The target was Lon protease 2 from Dialister invisus.

Target sequence: MAKDSIFVASTVIRKILHVKLTDFDVHINFIGGGNVDGPSAGAALTMALISAIQNRPLRQDMAMTGEISLQGHLKPVGGLYGKLFGASRAGMKAIIIPEENRKELPDHMYNVQLIPVRTIEQAMEMMLL

Starting nanobody, numbered sequentially along the chain: EVQLVESGGGLVQPGGSLRLSCAASGFTISDAYMAWFRQAPGKEREFVAESSLGGPIQYGASVVGRFTMSRDDSKNTVYLQMNSLRAEDTAVYYCAALIFLSDGRAKRYWGQGTLVTVSS

Backbone model:
Amino acid sequence: MAKDSIFVASTVIRKILHVKLTDFDVHINFIGGGNVDGPSAGAALTMALISAIQNRPLRQDMAMTGEISLQGHLKPVGGLYGKLFGASRAGMKAIIIPEENRKELPDHMYNVQLIPVRTIEQAMEMMLL
Amino acid sequence: EVQLVESGGGLVQPGGSLRLSCAASGFTISDAYMAWFRQAPGKEREFVAESSLGGPIQYGASVVGRFTMSRDDSKNTVYLQMNSLRAEDTAVYYCAALIFLSDGRAKRYWGQGTLVTVSS
């Protein structure tokens, strides 16, 4: 699980940023209010690494969930109601979700704005400062 | 139609101050993340400040303590007060908005930019 997520993140980062993780002294830190889910940590991990590599902070009140493919696509995850509830309790104002999960949810839920995306590049545009 | 129009840029001496304005139309700024970015010649665009949805303002490390972002909801306008300016603050300053659309998506919009030059 964790090894697969790191491998996928490394592959996506090489594809998108044209860099190898081994070329950087990267500290993985999800603290910025972070709602990092166990099975769906792949997209969040990838975003955290991109933030560190590009030296661009993440929005502190925005969360993210999703698995990530080798092609950089966000894949749907389960347990979205629980993830949205957790984001709301943590004071998040918005959450990035896989677009394929959007149809499972109403337009308004727990005072958290939903941001459906298909790719990590789209997520970067929303979450990186 | 969403529009962001920056103003207030110009030439200022080191140690001086400027106030930038960004007038927004086509949406209500209280419903968006409103932000300032800057881009110096030959450099990547850099985060300066952001007013989150009803929450605190986050600042870039290079400007914290010197720049203050504020907003006036009645004028649908955000401001950037820049104090203790340095040569390295020379850049085109951009207003940006992340807006939540009625179809459940979010989109980022950029202004045209206003040039700030800090030079003696």
């Amino acid at each position: 699980m964790a090894k697969d997520s790191i491998f996928v993140a490394s592959t996506v980062i090489r594809k998108i940023l044209h860099v190898k993780l081994t070329d950087f002294d990267v500290h993985i830190n999800f603290i910025g209010g972070g709602n990092v889910d166990g099975p769906s940590a792949g997209a969040a991990l990838t975003m955290a690494l991109i933030s560190a590599i590009q030296n661009r902070p993440l929005r502190q009140d925005m969360a993210m969930t999703g698995e990530i493919s080798l092609q950089g696509h966000l894949k749907p995850v389960g347990g979205l109601y629980g993830k949205l509830f957790g984001a709301s309790r943590a004071g998040m104002k918005a959450i990035i979700i896989p677009e394929e999960n959007r149809k499972e949810l109403p337009d308004h839920m727990y005072n958290v704005q939903l941001i459906p995306v298909r790719t990590i590049e789209q997520a970067m545009e929303m979450m990186l400062l | 139609e969403v529009q962001l129009v920056e103003s207030g840029g110009g030439l200022v001496q080191p140690g001086g101050s400027l106030r930038l304005s960004c007038a927004a139309s086509g949406f209500t700024i209280s419903d968006a993340y409103m932000a300032w970015f800057r881009q110096a010649p030959g450099k990547e665009r850099e985060f300066v400040a952001e007013s989150s949805l009803g929450g605190p303002i986050q600042y870039g490390a290079s400007v914290v303590g010197r720049f203050t972002m504020s907003r006036d909801d009645s004028k649908n306008t955000v401001y950037l007060q820049m104090n203790s300016l340095r040569a390295e603050d020379t850049a085109v300053y951009y207003c940006a908005a992340l807006i939540f659309l009625s179809d459940g998506r979010a989109k980022r919009y950029w202004g045209q930019g206003t040039l700030v030059t800090v030079s003696s």

Every structure and every effect on binding described here came from computation, and none was measured in an experiment.

## Mutant 1: Gly54 to Asn

The first mutation was Gly54 to Asn in the binder's CDR2. The starting design had no reliable pose, so the glycine had no assignable contacts. The mutant ranked lower and was dropped. Its pose was also uncertain, leaving the decline unexplained.

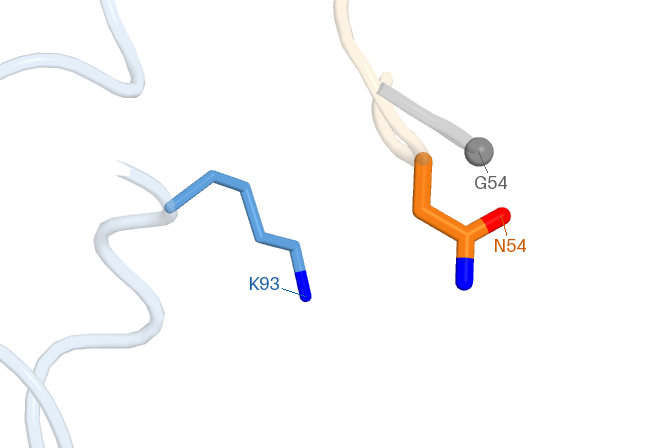
Gly54 to Asn near target Lys93, with the old residue in gray, the new one in orange and the target in blue. Only one of the repeated predictions is pictured each time, with dashes for its possible hydrogen bonds; the text goes by what most predictions agree on, which may be fewer bonds.

## Mutant 2: Arg108 to Trp

In CDR3, Arg108 to Trp replaced another residue with no assignable contacts. Predicted affinity fell, and the starting design remained the parent sequence. No dependable pose emerged to suggest why.

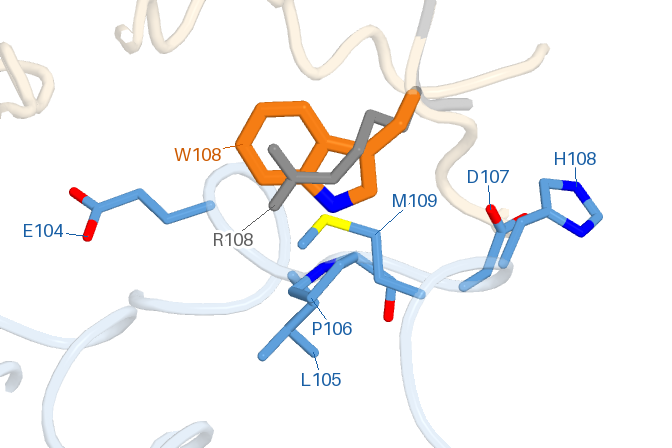
Arg108 to Trp beside target residues Glu104 through Met109, with the old binder laid onto the new pose.

## Mutant 3: Pro56 to Asn

Pro56 to Asn changed a CDR2 residue whose contacts were likewise undefined. The mutant ranked far higher and became the parent sequence. The binder now had a defined pose, in which Asn56 only grazed target Gln60 and Asp61. With so little direct contact, the gain may have come from freeing the loop of proline's backbone constraint.

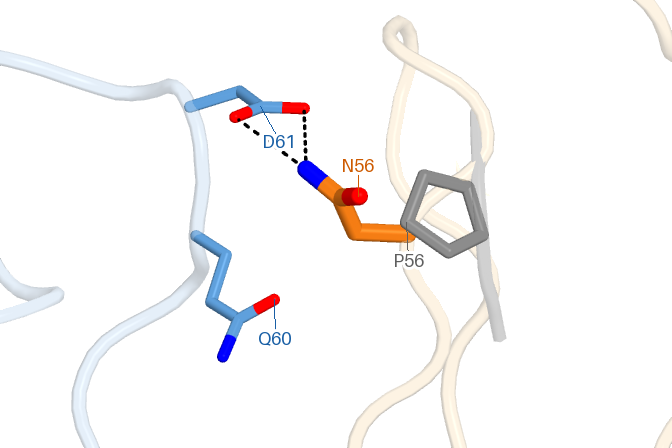
Pro56 to Asn beside target Gln60 and Asp61.

## Mutant 4: Ile29 to Val

Ile29 to Val shortened a CDR1 side chain that made no consistent contact with the target. Predicted affinity was essentially unchanged, and the mutation was not kept. Valine had no steady contact either, which probably made the missing carbon unimportant.

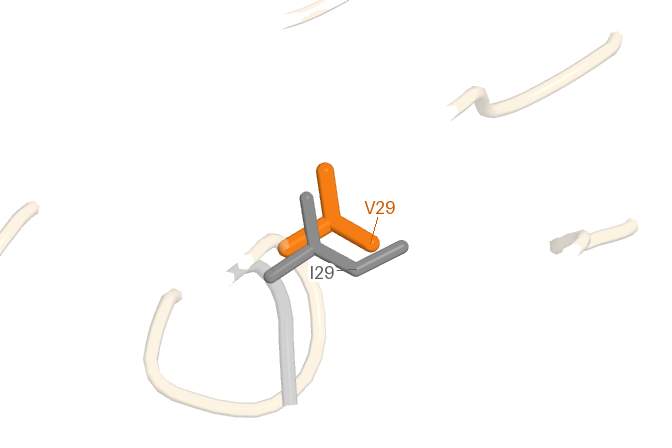
Ile29 to Val, with no target residue near enough to show.

## Mutant 5: Phe100 to Asp

Phe100 to Asp replaced a CDR3 ring that rested against target Ala94, Gln113 and Ile115. Predicted affinity fell sharply, so Phe100 stayed. The mutant had no reliable pose. A short, charged side chain was probably a poor match for this largely nonpolar patch on the target's strands.

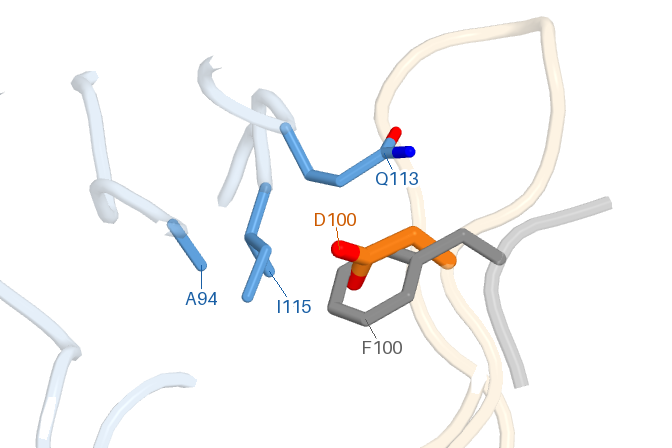
Phe100 to Asp laid onto the parent's pose, with target Ala94, Gln113 and Ile115.

## Mutant 6: Ser52 to His

Ser52 to His enlarged a CDR2 residue that lay against target Gln60 and Asp61 and hydrogen-bonded to the latter. The mutant was predicted to bind worse and was set aside.

Histidine kept those contacts and also reached target Arg59. Binder Tyr33 gained packing and a hydrogen bond with Asp61, and binder Gln58 bonded to the backbone of target Leu58. However, Tyr33 lost its bond to the Gln60 backbone, binder Gly54 lost its backbone bond to Asp61, and binder Leu98 came away from Arg59. The larger ring seems to have cost its neighbours more than the new contacts repaid.

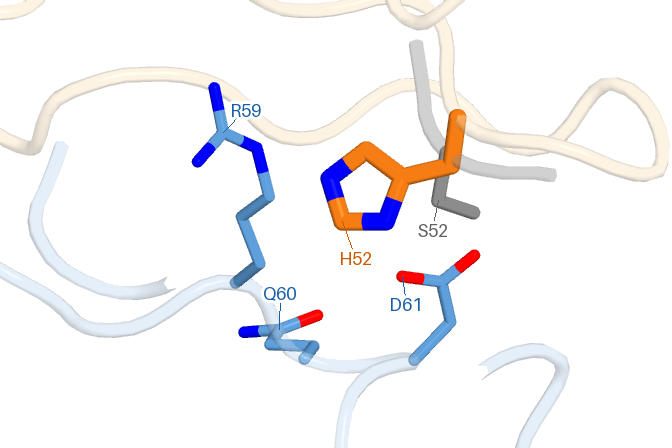
Ser52 to His with target Arg59, Gln60 and Asp61.

## Mutant 7: Gly54 to Lys

Gly54 to Lys added a long, positive side chain where the CDR2 backbone hydrogen-bonded to target Asp61. The mutant ranked far below the parent sequence and was discarded. It could not be placed with confidence. Since asparagine had also ranked lower, the loop may need glycine's small size or backbone freedom.

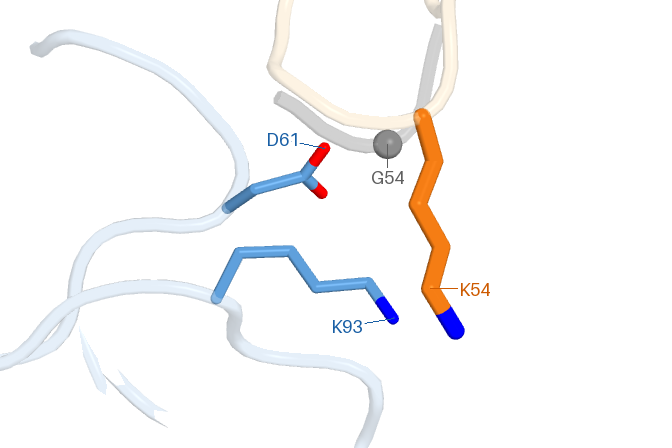
Gly54 to Lys laid onto the parent's pose, near target Asp61 and Lys93.

## Mutant 8: Arg108 to Tyr

Arg108 to Tyr removed a CDR3 positive charge that sat close to the like charge of target Arg59. Predicted binding was much worse, and arginine was retained. The pose became uncertain, so contacts offered no explanation. Together with the tryptophan result, this suggested that an aromatic ring fitted poorly here, whatever repulsion it relieved.

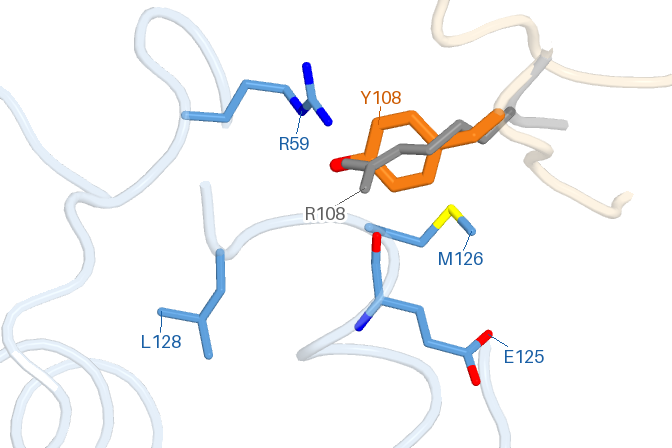
Arg108 to Tyr laid onto the parent's pose, with target Arg59, Glu125, Met126 and Leu128.

## Mutant 9: Ser52 to Lys

Ser52 to Lys put a positive charge in place of the CDR2 serine that touched target Gln60 and bonded to Asp61. Predicted affinity dropped steeply, and the parent sequence stood. No trustworthy pose remained. Lysine can pair with aspartate in principle, but like histidine it was probably too large for this position.

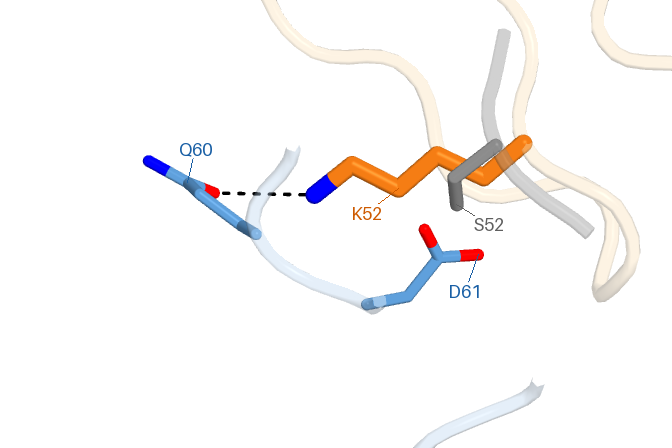
Ser52 to Lys beside target Gln60 and Asp61.

## Mutant 10: Leu98 to Tyr

In CDR3, Leu98 to Tyr altered a side chain that leaned on target Arg59. This mutant ranked far lower and was not carried forward. Its placement was unresolved, perhaps because a rigid ring with a polar tip could not fit where leucine had.

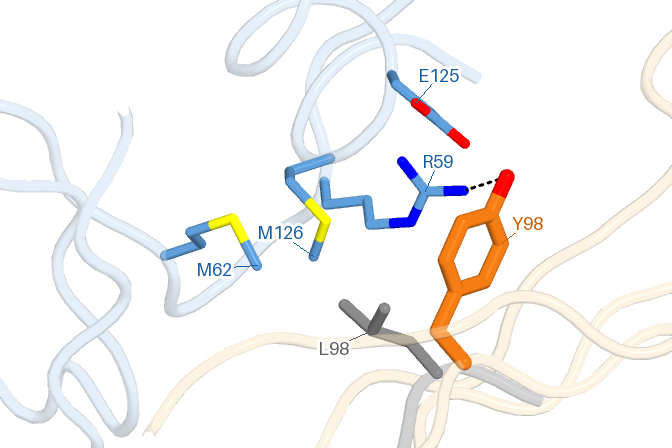
Leu98 to Tyr with target Arg59, Met62, Glu125 and Met126.

## Mutant 11: Leu53 to Ser

Leu53 to Ser shrank a CDR2 residue that packed against target Lys93. The mutant was predicted to bind far worse, so leucine stayed. No clear pose was found. Leucine had plausibly covered the hydrocarbon stem of the lysine, which a small, polar serine could not do.

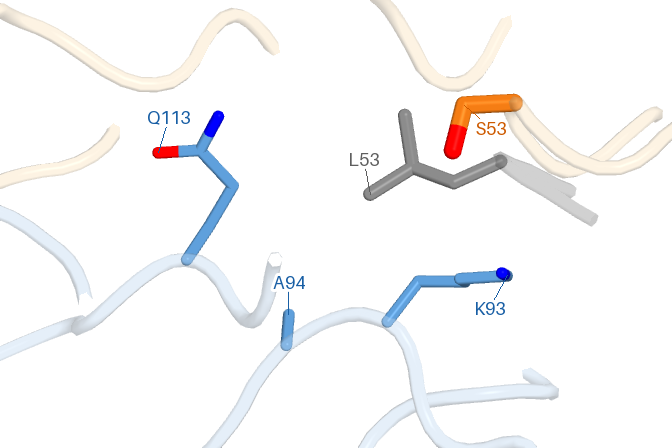
Leu53 to Ser laid onto the parent's pose, with target Lys93, Ala94 and Gln113.

## Mutant 12: Tyr33 to Leu

Tyr33 to Leu changed a CDR1 residue that packed against target Arg59 and Met62 and hydrogen-bonded to the backbone of Gln60 and Asp61. Predicted affinity fell a long way, and the mutation was dropped. The mutant lacked a dependable pose. Leucine offered nonpolar bulk, but probably could not replace the flat ring and its hydroxyl.

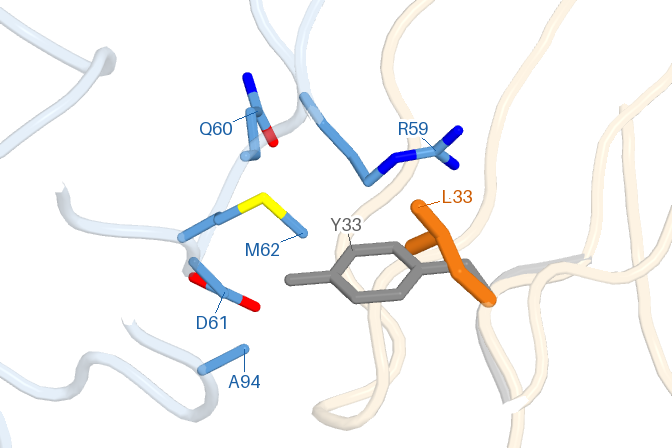
Tyr33 to Leu laid onto the parent's pose, with target Arg59 through Met62 and Ala94.

## Mutant 13: Tyr33 to Ile

Tyr33 to Ile placed a beta-branched side chain where tyrosine met target Arg59 through Met62. It ranked far below the parent sequence, which was kept. Again the pose was undefined. Like leucine, isoleucine lacks tyrosine's reach and side-chain hydrogen bonding, a likely shared cause.

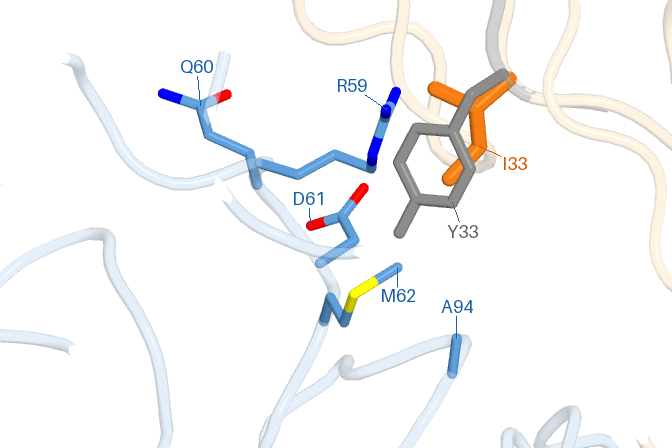
Tyr33 to Ile laid onto the parent's pose, with target Arg59 through Met62 and Ala94.

## Mutant 14: Tyr33 to Asn

Tyr33 to Asn substituted a small amide for the tyrosine bonded to the target backbone at Gln60 and Asp61. Predicted binding was far worse, and Tyr33 remained. This mutant had no settled pose either. Polarity alone did not suffice, suggesting that the position needed ring packing and a far-reaching hydroxyl together.

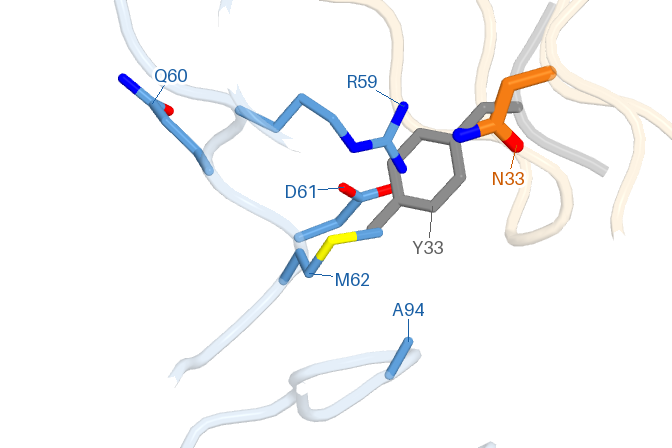
Tyr33 to Asn with target Arg59 through Met62 and Ala94.

## Mutant 15: Met34 to Ile

Met34 to Ile changed a CDR1 residue with no persistent target contact. Predicted affinity rose, and the mutant became the parent sequence. Isoleucine made no steady contact either, but binder Arg108 no longer sat close to target Arg59. This position usually points into a nanobody's core, so altered internal packing may have shifted the loops and eased that repulsion.

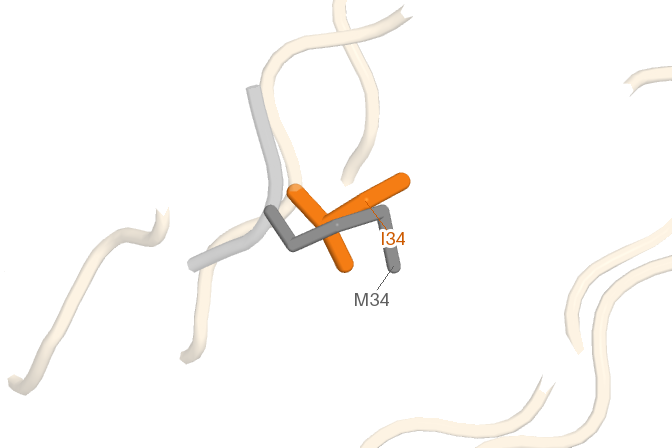
Met34 to Ile, with no target residue close enough to draw.

## Mutant 16: Ala106 to Pro

Ala106 to Pro replaced a CDR3 residue that touched target Ile115. The mutant ranked about level with the parent sequence and was not adopted. Proline kept the Ile115 contact and added target Met126, while binder Gln58 gained a hydrogen bond to the backbone of target Leu58. The contacts did not explain why these additions brought no clear gain.

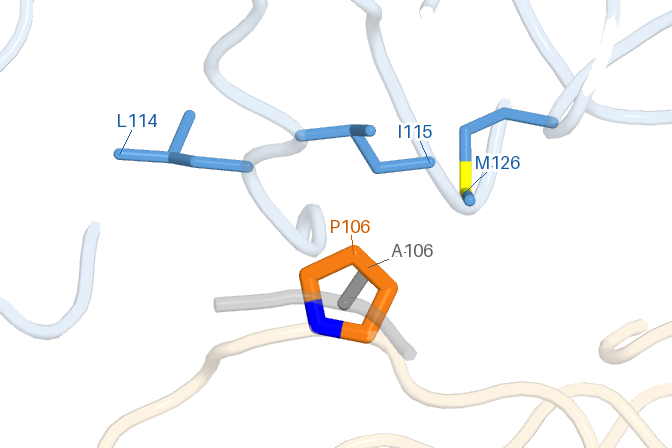
Ala106 to Pro with target Leu114, Ile115 and Met126.

## The resulting design and the target's preferences

The best design carried Pro56 to Asn and Met34 to Ile. It ranked far above the start, and its interface was predicted with moderate confidence.

Final sequence: EVQLVESGGGLVQPGGSLRLSCAASGFTISDAYIAWFRQAPGKEREFVAESSLGGNIQYGASVVGRFTMSRDDSKNTVYLQMNSLRAEDTAVYYCAALIFLSDGRAKRYWGQGTLVTVSS

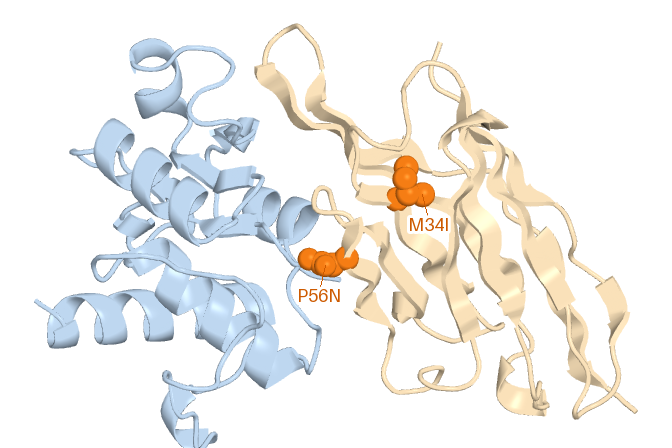
The whole final complex, with the target in pale blue, the binder in pale orange and the side chains of Ile34 and Asn56 as orange spheres.

The predictions favored a close fit around target Arg59 through Met62. On the binder, that meant tyrosine at 33 for packing and hydrogen bonds to the target backbone, a small serine at 52 and glycine at 54 to bond with Asp61, and leucine at 98 against Arg59 and Met126. Nonpolar side chains were preferred nearby, with Leu53 on target Lys93 and Phe100 on target Ala94, Gln113 and Ile115. Arginine at 108, which finally lay against target Glu125, was favored over aromatic replacements, while position 106 accepted alanine or proline.

Other modelled contacts went untested. Binder Glu50 formed a salt bridge with target Arg59, binder Gln58 touched target Gln60, and framework Phe37 and Phe47 covered target Leu129.

The predictions argued against larger residues at 52, 54 or 98, small polar or charged replacements at 53 or 100, and loss of the tyrosine at 33. They favored keeping these contact residues and supporting them with Asn56 and Ile34, which made little or no contact themselves and probably acted through the shape of the loops.